Designing a minibinder against aspartate-semialdehyde dehydrogenase

The target is aspartate-semialdehyde dehydrogenase from Mycolicibacterium psychrotolerans, possibly just one domain of it.

Target sequence: MYVDEDSSPVRVALIGCTGLLGDVIASSLRAEPGLMVVASVPLLASDSDIAALDADIVVWNAADEQRIAEWLNGYVPTSRVLAITTDGQGAALWELIPHRIELGALSPQSLVETIRGARVGPS

Starting binder, 68 residues: SNEELSEELRKFLEYVRENSGEEQAELFREVLEHVSLSELRILKNFYKEDRDFLIEKMEEYAKRELGQ

The site combines a largely hydrophobic helical stretch (Leu20, Leu21, Asp23, Val24, Ile25, Ser27, Ser28), strand residues Asn61 and Ile84, and loop residues Gly19 and Thr86 to Gln89. All structures and binding outcomes here are computed, with no experiment behind them. Each round makes substitutions in the template, the best binder so far, and is compared with it.

1. With S38G and L54M, does the binder hold the target any differently? Prediction: yes, it holds better, and this becomes the template. In binder helix 3, Gly38 still skims the target's Thr86 to Gly88 but loses serine's faint touch on Asn61 and Thr85. Met54, in helix 4, keeps leucine's contact with target Val24, while binder Leu43 gains target Leu21. The hydrophobic fit may be closer, but neither substitution can be credited alone.

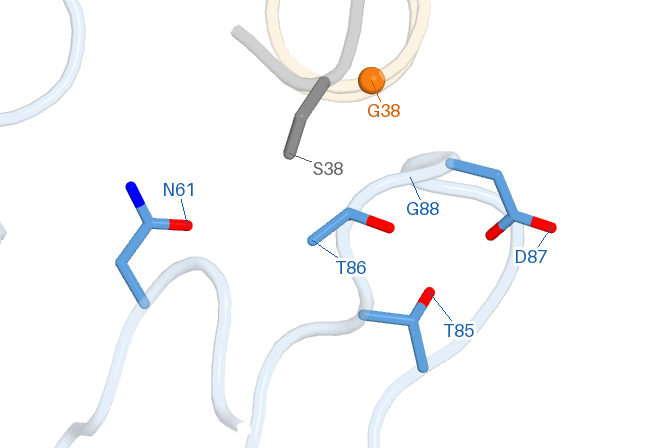
S38G near target Asn61 and Thr85 to Gly88, with the old side chain gray, the new orange and target residues blue. The close-ups each come from a single predicted structure, whose polar contacts are dashed; a bond that most other predictions lack is treated as absent in the text.

2. Is the target bound less tightly after I42V? Prediction: yes, less tightly, so Ile42 stays. Both side chains meet target Leu21 from helix 3. Valine is one carbon smaller and may fill the space less well, though the contacts show no clear difference.

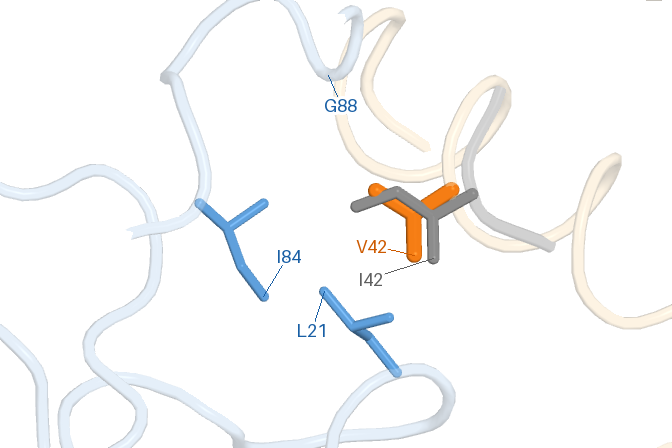
I42V beside target Leu21, Ile84 and Gly88.

3. Would skipping L43A with F46L mean missing a better binder? Prediction: no, binding declines sharply. Binder Leu43 rests against target Leu20, Leu21 and Val24, whereas alanine only grazes Leu20. Leu46 keeps phenylalanine's contact with Val24, but binder Met54 loses its own. Stripping hydrophobic cover from position 43 is a plausible cause, though it is not tested alone.

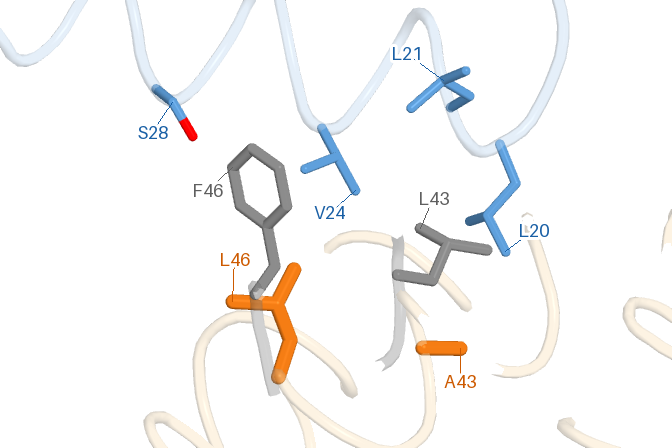
L43A and F46L with target Leu20, Leu21, Val24 and Ser28.

4. Does F46V favour binding or disfavour it? Prediction: neither, it seems, and the template stands. Valine touches target Val24 as phenylalanine does. Binder Met54 gains target Leu20 while binder Leu43 loses Val24, shifts that may cancel. The phenyl ring appears dispensable here.

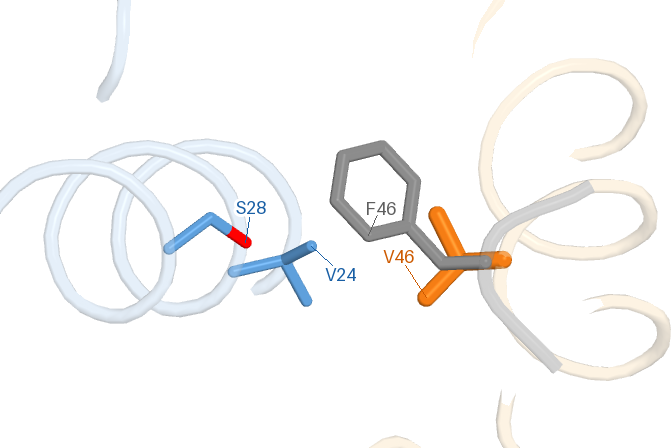
F46V near target Val24 and Ser28.

5. Do E3R and E39D change the binder's hold? Prediction: yes, it holds better, and both enter the template. Position 3, in helix 1, makes no lasting target contact either way. In helix 3, Glu39 only brushes target Leu21, but the shorter Asp39 settles against it and hydrogen-bonds to target Asn61. That makes Asp39 the likelier contributor, without excluding Arg3.

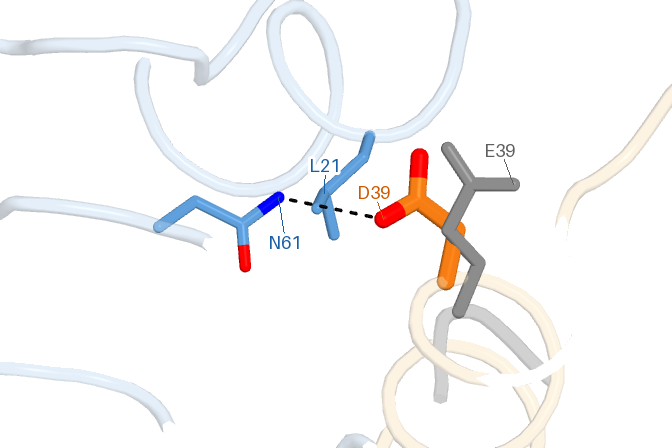
E39D beside target Leu21 and Asn61.

6. Do R41K and K57R loosen binding? Prediction: yes, so neither is kept. Binder Arg41, in helix 3, hydrogen-bonds to the target's Asp87 backbone and lies along Gly88 and Gln89; lysine retains only Gln89. In helix 4, Arg57 keeps target Val24 but loses lysine's contact and hydrogen bond with Ser27. Binder Asp39 and Ile42 also release target Asn61 and Ile84, respectively. Both substitutions preserve charge, suggesting that shape and hydrogen-bond geometry matter.

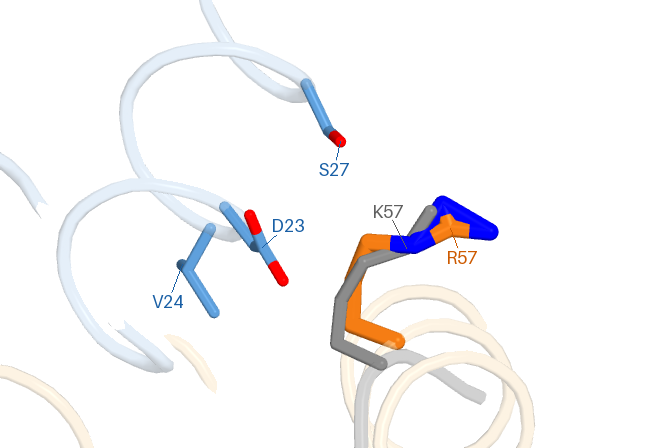
K57R near target Asp23, Val24 and Ser27.

7. Would passing over D39K with F53I cost us a better binder? Prediction: no, binding falls steeply. Lys39 reverses the charge, loses the bond to target Asn61 and only skims Leu21 and Gly88. In helix 4, Ile53 keeps target Ser27 but loses phenylalanine's contact with Val24. Binder Arg41 also leaves the target loop. New contacts from binder Phe46 and Asp50 around target Ser28 apparently cannot compensate.

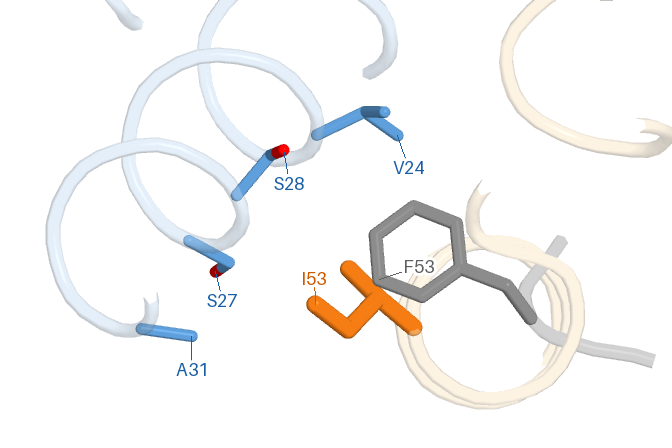
F53I with target Val24, Ser27, Ser28 and Ala31.

8. Do I42A and F46M together help or hinder binding? Prediction: they hinder it greatly. Ala42 keeps target Leu21 and Gly88 but no longer reaches Ile84, and position 46 trades Val24 for Leu21. Binder Asp39 and Arg41 lose their hydrogen bonds, and Leu43 loses target Val24. Together with round 2, this suggests position 42 needs bulk, although Met46 may share the blame.

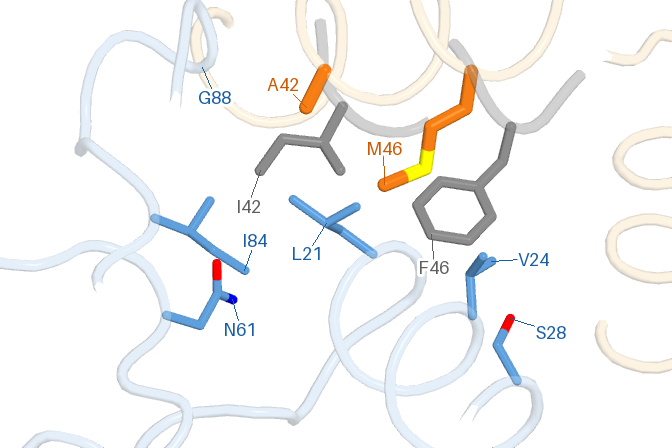
I42A and F46M with target Leu21, Val24, Ser28, Asn61, Ile84 and Gly88.

9. Does R64Q alter the binder's grip? Prediction: yes, it weakens, so Arg64 stays. This helix 4 arginine forms a salt bridge with target Asp23, while neutral glutamine finds no stable partner. Binder Asp39 also loses its bond to target Asn61, so the charge pair may not be the whole explanation.

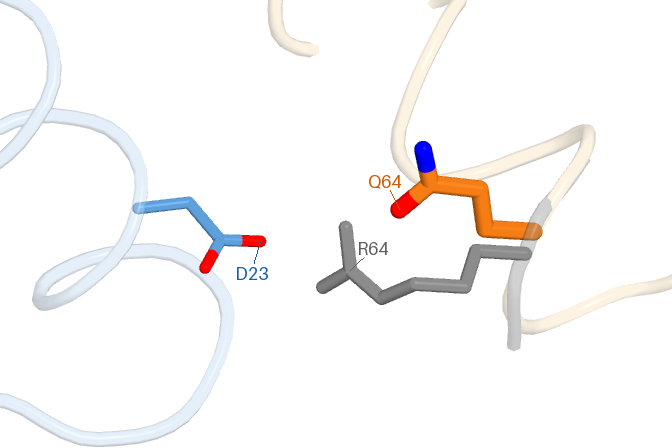
R64Q near target Asp23.

10. Is the target held less tightly with D39M and Y61L? Prediction: yes, far less tightly. In the template, binder Asp39 bonds to target Asn61, and binder Tyr61, in helix 4, covers target Gly19 and Leu20. Methionine cannot replace a carboxylate's hydrogen bonding, and leucine lacks the broad ring. The variant has no reliably modelled placement, however, so its contacts cannot be read.

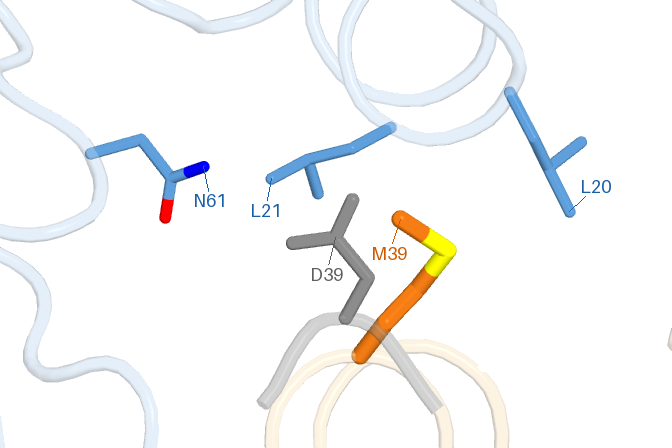
D39M with target Leu20, Leu21 and Asn61.

11. Would omitting R64G mean overlooking a better binder? Prediction: no, binding declines. Glycine loses the salt bridge to target Asp23, and binder Phe53's added contact with target Ser28 does not make up for it. Glycine may also destabilise the helix, but the lost charge pair is the explanation that fits glutamine too.

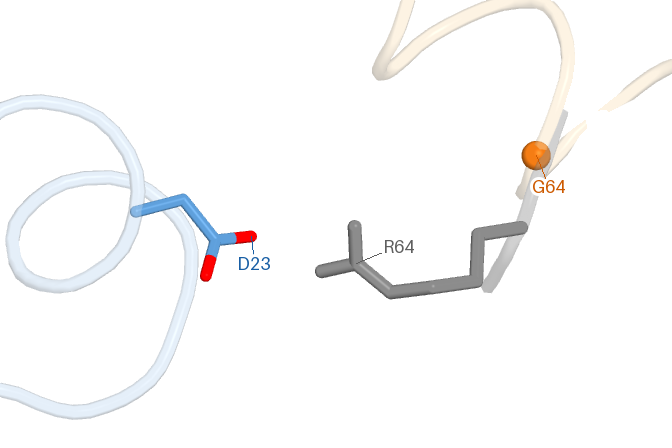
R64G near target Asp23.

12. Is binding favoured or disfavoured by R41L with F46L? Prediction: strongly disfavoured. Leucine at 41 cannot donate arginine's side-chain hydrogen bond and only grazes target Asp87 and Gln89. Leu46 makes just glancing contact with target Leu21 and Val24, and binder Leu43 loses Val24. Since position 46 tolerates valine, losing Arg41 is the likelier cause, though Leu46 is never tested alone.

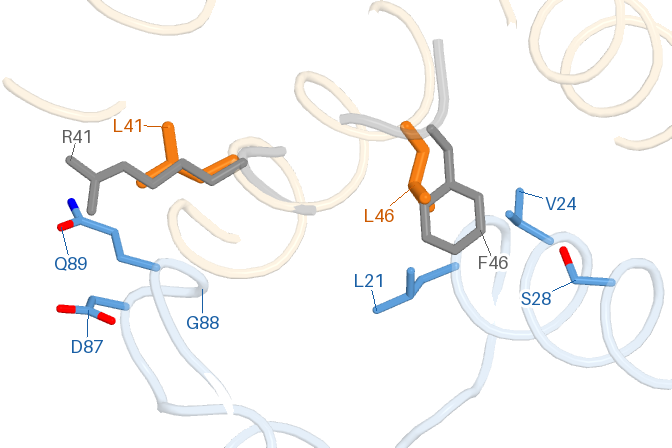
R41L and F46L with target Leu21, Val24, Ser28 and Asp87 to Gln89.

13. If we swap in F46Y, does the hold change? Prediction: yes, it improves, giving a new template. Phenylalanine contacts only target Val24, whereas tyrosine also reaches Ile25 and Ser28. Binder Arg41 adds a hydrogen bond to target Gln89, and binder Phe53 gains Ser28. A ring with a polar tip seems to suit this mixed surface, although no hydrogen bond from the hydroxyl is seen.

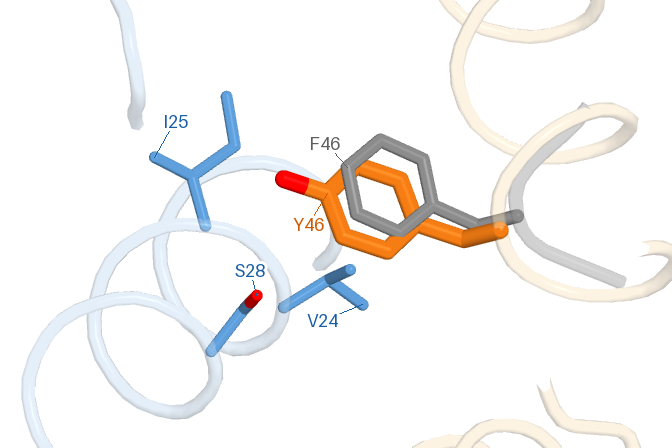
F46Y beside target Val24, Ile25 and Ser28.

14. Is binding looser after Y15R and K57M? Prediction: no, about equally tight, and the template is unchanged. Position 15, in helix 1, has no persistent target contact before or after. Met57 gives up lysine's hydrogen bond to target Ser27 but lies against Asp23, Val24 and Ser27. The wider contact may offset the lost bond.

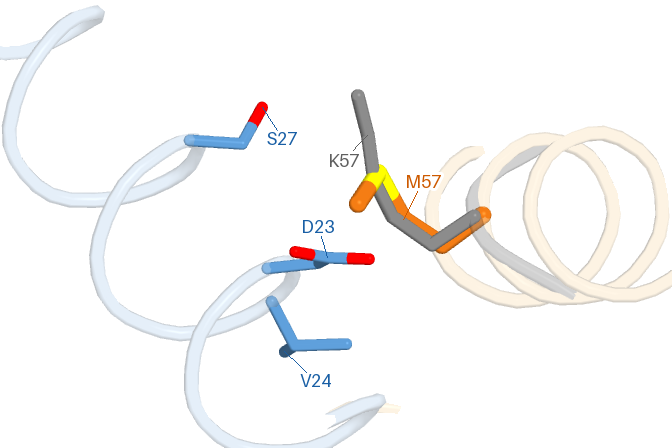
K57M with target Asp23, Val24 and Ser27.

15. Would leaving out Y46N forfeit a better binder? Prediction: no, binding drops, so Tyr46 stays. Asparagine only brushes target Val24 and loses Ile25 and Ser28. Binder Phe53 also loses Ser28, though Ile42 gains target Gly88. Polarity without tyrosine's reach and hydrophobic surface seems insufficient.

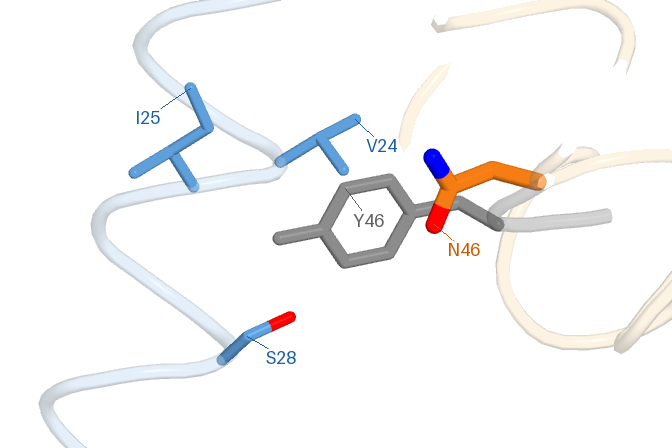
Y46N near target Val24, Ile25 and Ser28.

16. Does Y61L on its own favour binding or disfavour it? Prediction: it strongly disfavours it, and is not kept. Leucine retains target Leu20 but loses Gly19, whose exposed backbone probably suits a flat ring. Binder Arg41 also loses its hydrogen bond to target Gln89, and Lys57 sits less closely against Ser27. This substitution could therefore explain much of round 10.

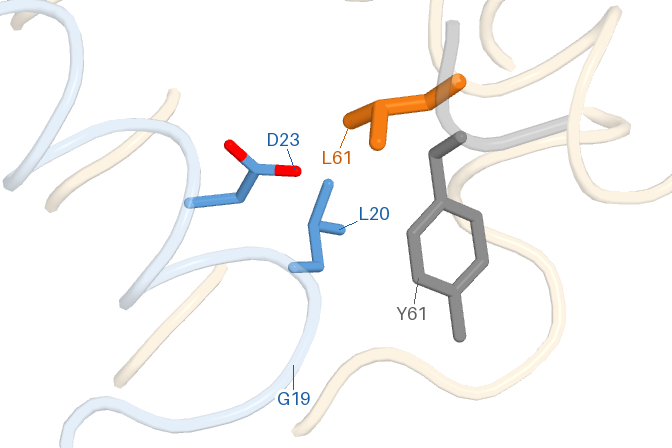
Y61L beside target Gly19, Leu20 and Asp23.

The best design is the round 13 template, carrying E3R, S38G, E39D, F46Y and L54M. It has a confidently modelled interface and is predicted to bind far better than the start.

Final sequence: SNRELSEELRKFLEYVRENSGEEQAELFREVLEHVSLGDLRILKNYYKEDRDFMIEKMEEYAKRELGQ

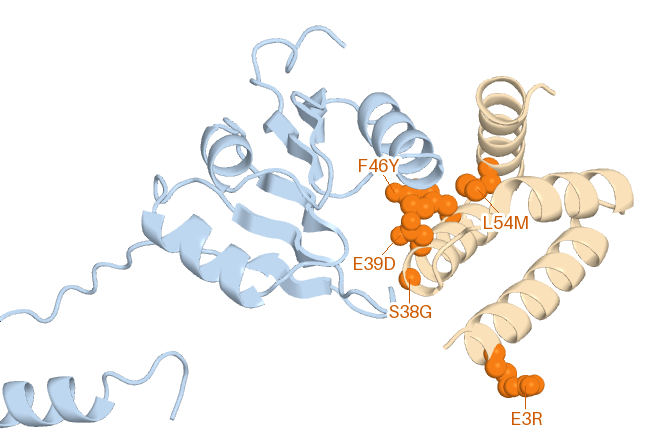
The final complex, with the target pale blue, the binder pale orange and side chains that differ from the start as orange spheres.

The predictions favour full hydrophobic cover over the target's Leu20, Leu21 and Val24, supplied by binder Val31, Ile42, Leu43, Phe53, Met54 and Met58. They favour tyrosine at binder position 46, reaching target Ile25 and Ser28, and at 61, covering Gly19 and Leu20. Around this core they favour specific polar partners: binder Arg64 for target Asp23 and, on evidence from paired substitutions, Asp39 for Asn61 and Arg41 for the Asp87 to Gln89 loop. Position 57 appears to accept lysine or methionine.

The predictions argue against shrinking binder Ile42, putting asparagine at 46 or leucine at 61, and removing the charge at 64. Less certainly, they argue against trimming Leu43 or replacing Asp39 or Arg41, even where the charge is preserved.